Engineer: This site mixes charged side chains with exposed hydrophobic ones, so a binder must cover the greasy patches without leaving buried charges unpaired. The target is a bacterial GIY-YIG domain-containing protein, and the binder is an antibody Fv.

The target sequence: MDTWNVYMVRCSDSSLYTGIAMDVARRVGEHNTNDVLAARYTRARRPVTLVYQEKYDTRSEASIREYEIKQMGRKEKLMLLDAHLALK

The starting design: VH: QVQLVESGGGVVKPGGSLRVSCVVSGFNFSVHRMHWVRQAPGKGLEWVSSILLNGSIINYAESVKGRFTISRDNAKNSLYLQMNSLRAEDTAVYYCARDLQAPGSLFAFDPWGQGTLVTVSS VL: QAVVTQPPSVSGAPGQRVIISCTGSGSNILGSNSVHWYQQLPGTAPKLLIYGSNRRPSGVPDRFSGSKSGTSASLAITGLQAEDEADYYCQSFEIGFVLVFGGGTKLTVL

This is the structural model for those sequences.
């Protein structure tokens, strides 16, 4: 069963980084500990903490949502975080 | 209860302009993608335009690009479609629709408003 | 420009099973993207019937089901009822956020 996730991490400088992964916990661990597999952005801004996650059935759908979130400004991303927490 | 109510439809001459509106309630409008879909009399559904959150991403069908402008006012729970340079083929019922934003689904529409009729006629 | 194709009409007798198809042509529109289905009863707004290719929103009877294989998706209606007489639309999207509806299928209950 292949579930793809769009996630955001908060970086050490409070910036938000968006990515996709099948296993978000492993990917966040890679950002924090693996100098080869971490993105350049997150490696420079460790530690990173998971703050947002959405599940999708396909990589294509997750990639479209990732692109959408990456086009948001910080205010819009923070609104997503607040709405997501309110729904839980 | 989620409600979407369109208004502003009417009769307009070719080349004219008209603005339709959708007032929403029952959900957190500011974090939902919103859409306009139209249906010409006796025809199928045609996607017109979409707007994300605070307008960070806006898309249009090719048939309306450059003539129509989607916008939203989150403080007023309102979605708008400004239609300029109207043509006879723009005659349709215009529906607003909320993006479902359910996990694992992208760009599904639920619910829809009841629509507002725009007639472009000499 | 992506094209999504549906048969113009299908029919069935009460109690029977009907299938409405939805096929993408010349693109990957249905290949990796979910398909959604809408029911439009005469004189009314469309209603979401199936989303994510095979999920039912709350309130939709389980006699409606969806499936997807490759660039083709299907809506199945079992135990056909007179009130199922409606137009049915499939919908998907392309990269770049272009949303596309199929041409619609008129279901007639005999």
């Amino acid at each position: 069963m292949d579930t793809w996730n769009v996630y955001m991490v908060r970086c050490s400088d409070s910036s938000l980084y968006t990515g996709i992964a099948m296993d978000v916990a492993r990917r966040v661990g890679e950002h924090n500990t693996n100098d080869v597999l971490a993105a350049r952005y997150t490696r420079a801004r460790r530690p990173v903490t998971l703050v947002y996650q959405e599940k999708y059935d396909t990589r294509s759908e997750a990639s479209i949502r990732e692109y959408e979130i990456k086009q948001m400004g910080r205010k819009e991303k923070l609104m997503l975080l607040d709405a997501h927490l309110a729904l839980k | 209860q989620v409600q979407l109510v369109e208004s502003g439809g009417g009769v307009v001459k070719p080349g004219g302009s008209l603005r339709v509106s959708c007032v929403v309630s029952g959900f957190n409008f500011s974090v939902h993608r919103m859409h306009w879909v139209r249906q010409a009399p006796g025809k199928g559904l045609e996607w017109v335009s979409s707007i994300l959150l605070n307008g960070s991403i806006i898309n249009y069908a090719e048939s309306v690009k450059g003539r129509f402008t989607i916008s939203r006012d989150n403080a007023k729970n309102s979605l708008y479609l400004q239609m300029n340079s109207l043509r006879a083929e723009d005659t349709a019922v215009y529906y607003c629709a909320r993006d479902l934003q359910a996990p694992g689904s992208l760009f599904a529409f639920d619910p829809w408003g009841q629509g507002t009729l725009v007639t472009v006629s000499s | 420009q992506a094209v999504v194709t549906q048969p113009p009409s299908v029919s069935g007798a009460p109690g029977q099973r009907v299938i409405i198809s939805c096929t993408g042509s010349g693109s990957n529109i249905l290949g990796s993207n979910s398909v959604h289905w809408y029911q439009q009863l005469p004189g009314t707004a469309p209603k979401l019937l199936i989303y994510g290719s095979n999920r039912r929103p709350s309130g939709v009877p389980d006699r409606f089901s969806g499936s997807k294989s490759g660039t083709s998706a299907s809506l199945a209606i079992t135990g056909l009822q007179a009130e199922d007489e409606a137009d049915y639309y499939c919908q998907s999207f392309e990269i770049g956020f272009v949303l596309v509806f199929g041409g619609g299928t008129k279901l007639t209950v005999l």

Analyst: All structures and outcomes here are computed predictions, and real binding may differ. H: and L: mark the binder's heavy and light chains, each numbered sequentially, and unprefixed residues are the target's. CDR-H3 lies against the strand carrying Lys55 and Tyr56 and the helix carrying Glu61 and Ile64. Each candidate is compared with the parent, the best design so far.

Engineer: Is the candidate with H:R33I and L:N33K a better binder than the parent?

Analyst: No, it is predicted to be poorer. In the parent, H:Arg33 in CDR-H1 forms a salt bridge with Glu68, despite lying near Arg65, and L:Asn33 in CDR-L1 hydrogen-bonds to Ser60. The candidate cannot be placed reliably. Isoleucine cannot keep the salt bridge, a plausible cost, but either mutation could be responsible.

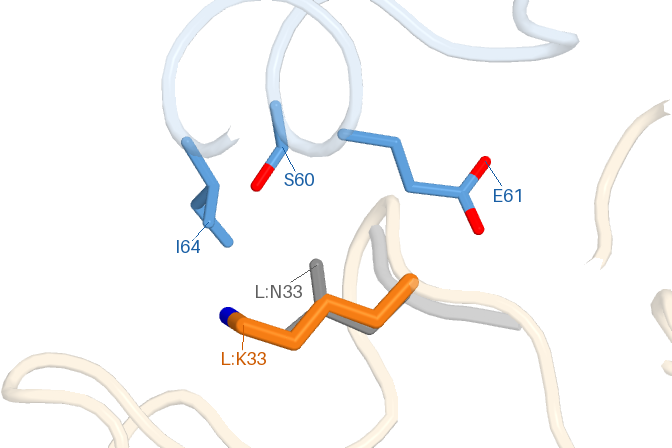
L:N33K is overlaid on the parent's pose near Ser60, Glu61 and Ile64, with the old side chain gray, the new one orange and target residues blue. Dashes in these pictures mark polar contacts in a single prediction; the text follows the consensus of the predictions, so the two can differ.

Engineer: Are H:N54R, H:Q101F and H:P103D expected to enhance or reduce affinity?

Analyst: They are expected to enhance it, and all three carry forward. In CDR-H3, H:Gln101 has no consistent contact, whereas phenylalanine rests on Leu80 and Ala83, a hydrophobic helical patch suited to its ring. H:Pro103 only grazes Lys55, whereas aspartate lies against this basic residue and hydrogen-bonds to its backbone. In CDR-H2, H:Arg54 gives up asparagine's contact with Glu76. The CDR-H3 contacts may explain the gain, though no mutation is isolated.

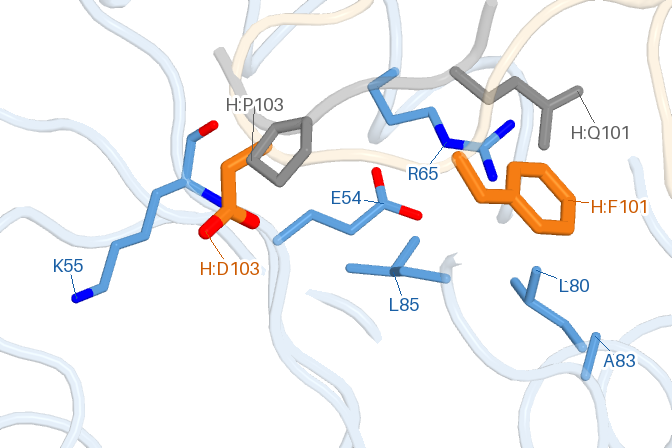
H:Q101F and H:P103D are shown with Lys55, Leu80 and Ala83.

Engineer: Which way do H:S30K, H:G104A and H:L106Y shift affinity?

Analyst: Sharply downward, by prediction. The parent's H:Ser30 brushes Met79, H:Gly104 makes a backbone-to-backbone hydrogen bond with Lys55, and H:Leu106 nestles among Tyr56, Glu61 and Ile64. Tyrosine may be too bulky for that space between strand and helix, but the candidate has no dependable pose to confirm it.

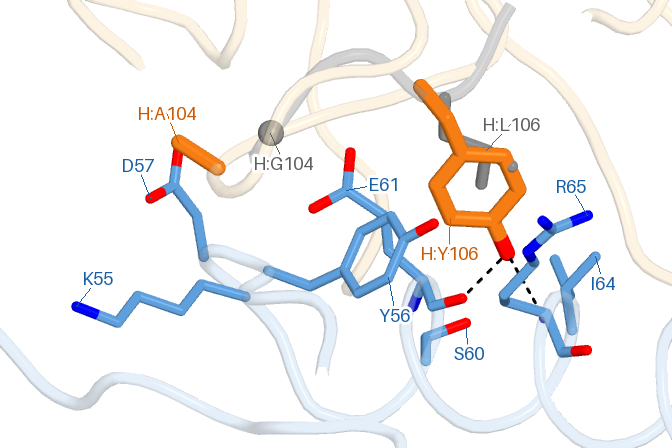
H:L106Y and H:G104A are shown with Lys55, Tyr56, Glu61 and Ile64.

Engineer: Imagine the parent with only H:R33H, H:L106D and L:S58Y changed. How would its affinity compare?

Analyst: Its predicted affinity is far lower. The binding geometry is uncertain, but histidine probably forfeits the salt bridge to Glu68, and aspartate would replace leucine's hydrophobic contact with a negative charge beside Glu61. L:Ser58, in CDR-L2, has no stable contact to lose.

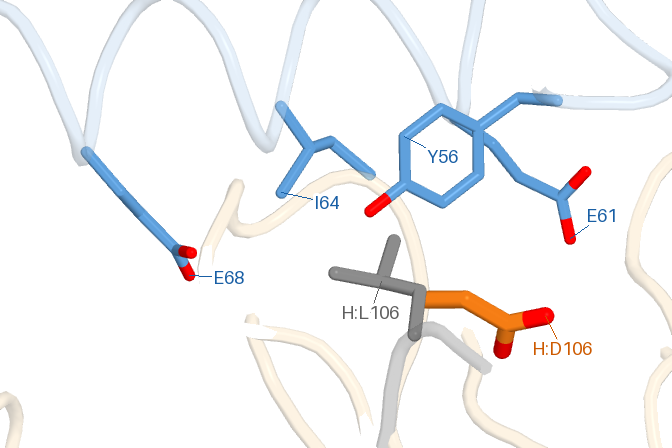
H:L106D is overlaid on the parent's pose near Tyr56, Glu61 and Ile64.

Engineer: Do H:L100S and H:D103E make a better binder?

Analyst: No, a much poorer one is predicted. Glutamate keeps aspartate's contacts with Lys55 and also reaches Glu54, while neither leucine nor serine at H:100 steadily touches the target. Elsewhere, H:Leu53 loses Glu76. These contacts hardly explain so large a drop. Repulsion from Glu54 or lost internal support for CDR-H3 might contribute.

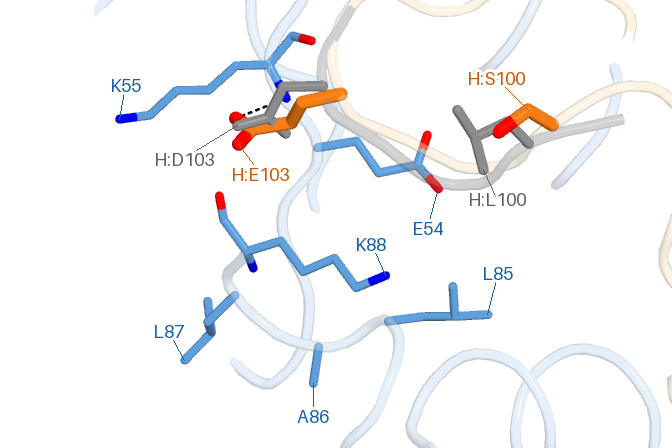
H:D103E and H:L100S are shown with Glu54, Lys55 and Leu87.

Engineer: Should L:S32L enhance affinity or reduce it?

Analyst: It is expected to reduce it greatly. This CDR-L1 serine only skims Thr58 and Glu61. With leucine, the backbone hydrogen-bonds to Thr58, but the larger side chain gains no packing. H:Leu53 also loses Gln71 and Glu76, while H:Arg33 settles against Glu68, so the mutation may shift how the whole Fv sits.

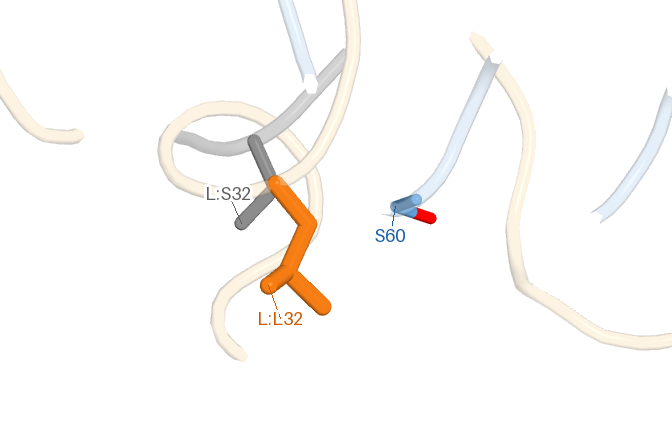
L:S32L is shown beside Ser60.

Engineer: In which direction do H:G104A, H:L106Y and L:R55N move affinity?

Analyst: Predicted affinity falls steeply. No trustworthy pose emerges, as with the earlier candidate sharing these heavy-chain mutations, which casts suspicion on that pair. Neutral asparagine also cannot keep the salt bridge between L:Arg55, in CDR-L2, and Asp57.

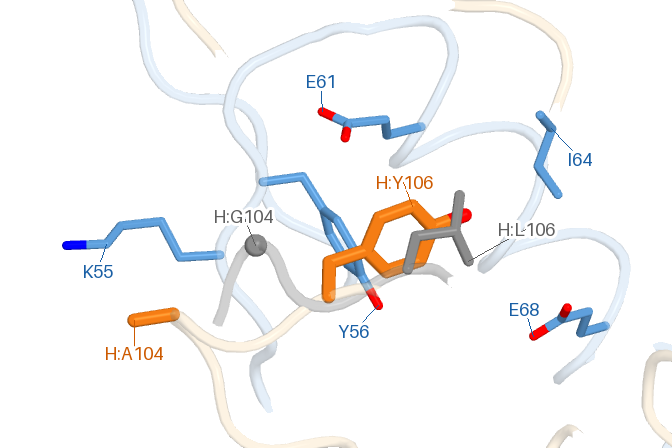
H:L106Y and H:G104A are shown with Lys55, Tyr56, Ile64 and Glu68.

Engineer: How would a candidate differing only by H:G104Y compare?

Analyst: Its predicted affinity is higher, and it becomes the parent. Tyrosine preserves glycine's backbone hydrogen bond with Lys55 and adds a ring lying along Lys55, Tyr56 and Asp57. Covering that surface probably supplies the gain, and L:Phe97 also picks up Tyr67 and Glu68. Glycine is therefore dispensable here, making H:L106Y the likelier problem in the earlier pair, although alanine is never tested alone.

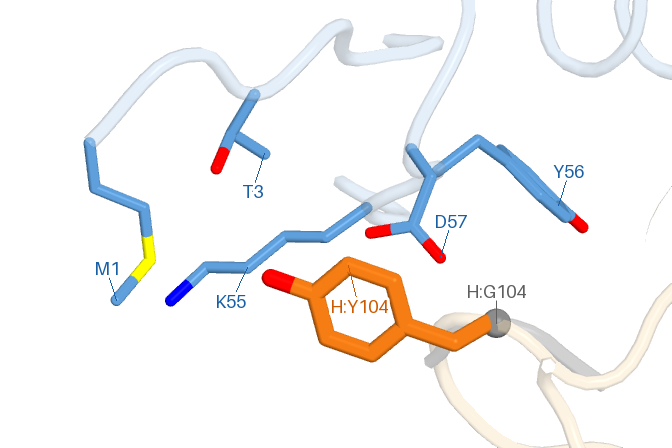
H:G104Y is shown with Lys55, Tyr56 and Asp57.

Engineer: Is the L:S32F version a better binder than this parent?

Analyst: No, it is modelled as poorer. Serine in this parent and phenylalanine in the candidate both hydrogen-bond to Thr58 through the backbone, so the ring adds no contact. H:Leu53 loses Glu76, as it does with L:S32L, again suggesting that hydrophobic bulk here disturbs the fit elsewhere.

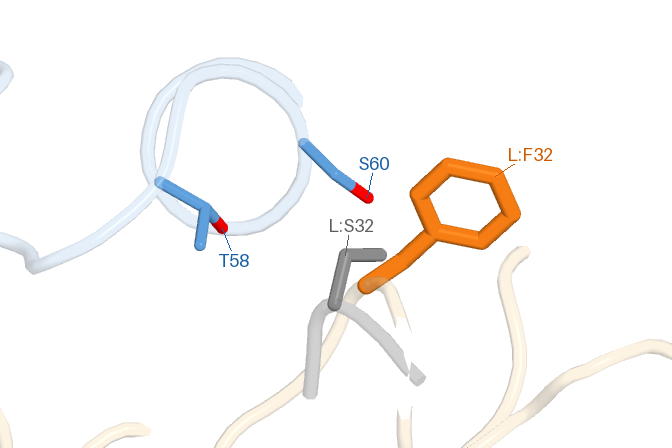
L:S32F is shown with Thr58 and Ser60.

Engineer: Is H:F101Y expected to be affinity-enhancing or affinity-reducing?

Analyst: It is expected to be reducing. In this parent, phenylalanine sits against Leu80 and Leu87. Tyrosine keeps Leu80 but leaves Leu87, instead leaning on Arg65 and hydrogen-bonding to it. The hydroxyl seems to draw the ring partly off the hydrophobic patch, and the new bond may not repay the cost of shedding water.

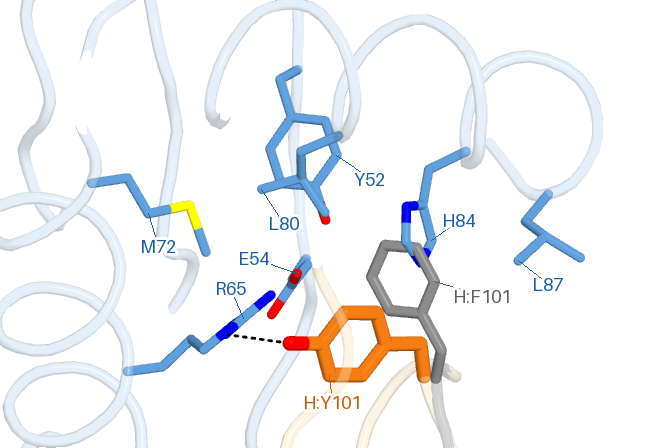
H:F101Y is shown with Arg65, Leu80 and Leu87.

Engineer: Which way does affinity go with L:S32R and L:F93Y?

Analyst: Neither way: predicted affinity is about unchanged, and the parent stays. L:Arg32 loses the backbone bond to Thr58 and only grazes the target. In CDR-L3, L:Tyr93 trades phenylalanine's packing against Glu61 and Ile64 for a hydrogen bond to Glu61. The mutations could each be neutral, or their effects could cancel.

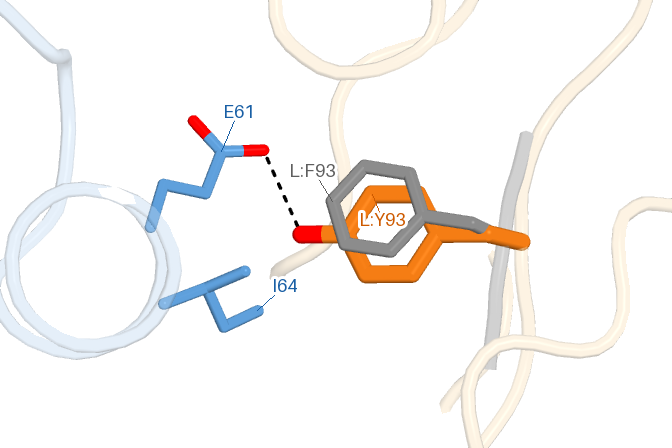
L:F93Y is shown with Glu61 and Ile64.

Engineer: Suppose only H:L106M and L:G52P differ from the parent. How does affinity compare?

Analyst: It is computed to be much lower. Methionine keeps leucine's partners and adds Arg65, while proline, like glycine, scarcely reaches Asp57. H:Arg54 gains a salt bridge with Glu76, but H:Phe107 loses Ile64, H:Leu53 loses Glu76 and L:Phe97 loses Glu68. The lost packing may outweigh the gains, or proline may strain CDR-L2.

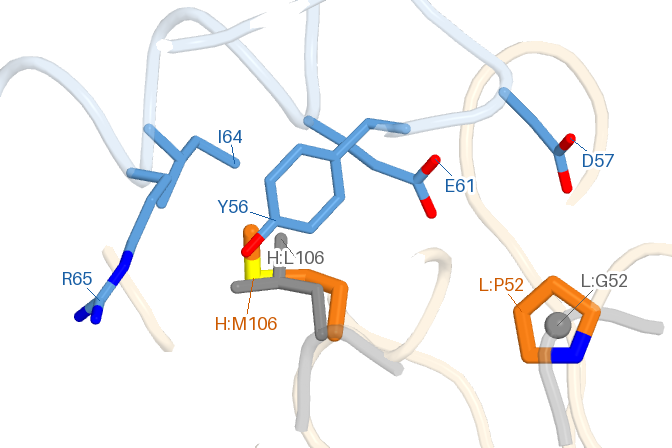
H:L106M and L:G52P are shown with Tyr56, Asp57, Ile64 and Arg65.

Engineer: Do H:L52Y, H:I57L and L:S32V give a better binder?

Analyst: No, the prediction is a far poorer one. In the parent's CDR-H2, H:Leu52 rests on Glu68, and H:Ile57 on Glu68 and Gln71. Reshaping both may spoil their fit against the helix, while valine puts another hydrophobic group at L:32, beside Thr58. The candidate's placement is too uncertain to separate these causes.

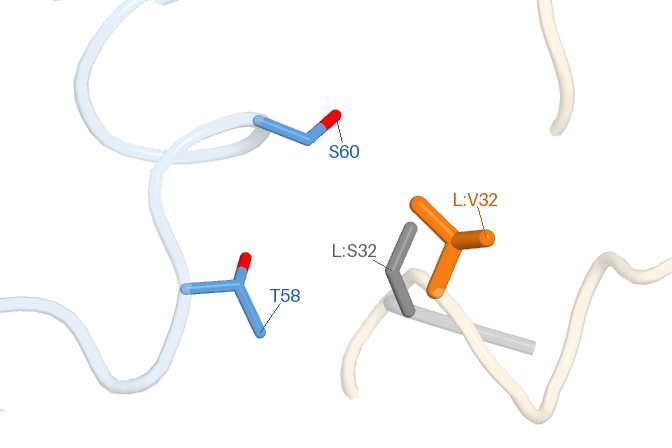
L:S32V is shown with Thr58 and Ser60.

Engineer: Would H:D103H, H:Y104W and H:L106Y enhance or reduce affinity?

Analyst: A large reduction is expected. They replace the CDR-H3 residues that hold Lys55 through Asp57 and reach across to Ile64, and the new contacts cannot be assigned reliably. Crowding by H:Tyr106 would again fit, though losing aspartate's charge beside Lys55 or enlarging the ring at H:104 could also matter.

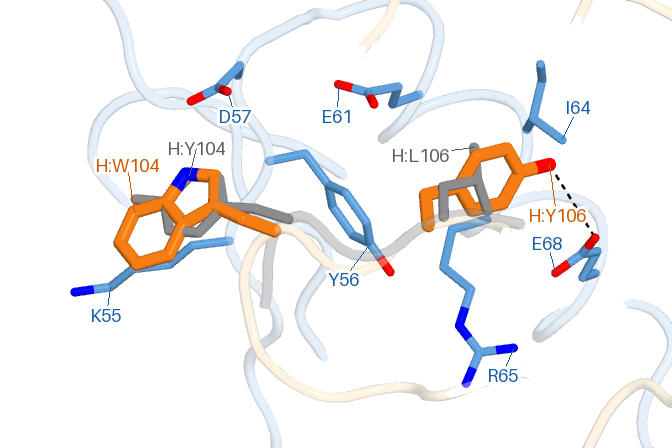
H:Y104W and H:L106Y are shown with Lys55, Tyr56, Asp57 and Ile64.

Engineer: In which direction do H:S30N and L:F93Y shift affinity?

Analyst: Upward, by prediction, and both are kept. In CDR-H1, asparagine packs against Met79, which serine only brushes. L:Tyr93 hydrogen-bonds to Glu61 and this time retains phenylalanine's packing on Glu61 and Ile64, which suits an acid next to a hydrophobic residue. H:Leu53 exchanges Glu76 for Gln71, and L:Phe97 loses Tyr67 and Glu68. Neither mutation can take the credit alone.

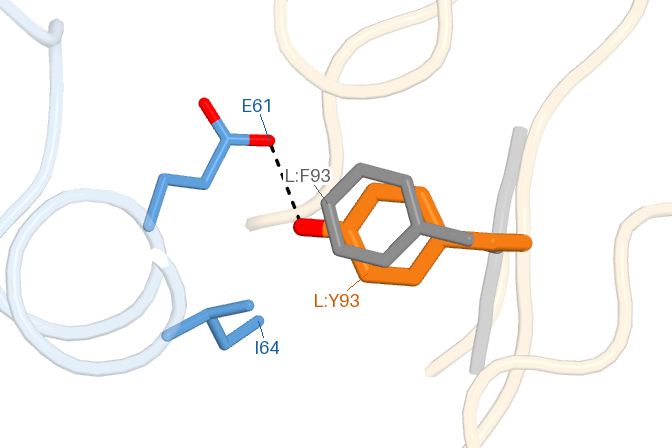
L:F93Y is shown beside Glu61 and Ile64.

Engineer: Which design is best overall?

Analyst: This one, carrying H:S30N, H:N54R, H:Q101F, H:P103D, H:G104Y and L:F93Y. It is predicted to bind far better than the start, with a confidently modelled interface.

Its sequence: VH: QVQLVESGGGVVKPGGSLRVSCVVSGFNFNVHRMHWVRQAPGKGLEWVSSILLRGSIINYAESVKGRFTISRDNAKNSLYLQMNSLRAEDTAVYYCARDLFADYSLFAFDPWGQGTLVTVSS VL: QAVVTQPPSVSGAPGQRVIISCTGSGSNILGSNSVHWYQQLPGTAPKLLIYGSNRRPSGVPDRFSGSKSGTSASLAITGLQAEDEADYYCQSYEIGFVLVFGGGTKLTVL

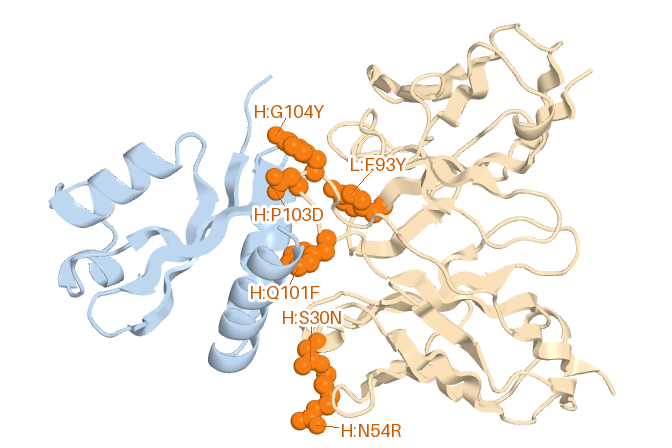
The whole final complex has the target in pale blue, the binder in pale orange and side chains that differ from the start as orange spheres.

Engineer: So what does this target want from a binder?

Analyst: The predictions favor a CDR-H3 that hydrogen-bonds to the Lys55 backbone and covers the nearby surfaces: aspartate at H:103, tyrosine at H:104, leucine at H:106 between Tyr56 and Ile64, and phenylalanine at H:101 on Leu80, Ala83 and Leu87. Of these, only H:101 and H:104 have support from single mutations.

Around that core, they favor arginines at H:33 and L:55 to pair with Glu68 and Asp57, and hydrogen-bond donors for Glu61 in L:Ser34 and L:Tyr93. H:Asn30 and H:Val31 cover Met79, L:Phe97 covers Ile64, and aliphatic CDR-H2 residues lie against Glu68, Gln71 and Met72.

They disfavor hydrophobic bulk at L:32 and a hydroxyl on the H:101 ring. Every candidate replacing H:Leu106 or either paired arginine also fares worse, though always alongside other mutations. New contacts look most useful where they preserve the packing a residue already has.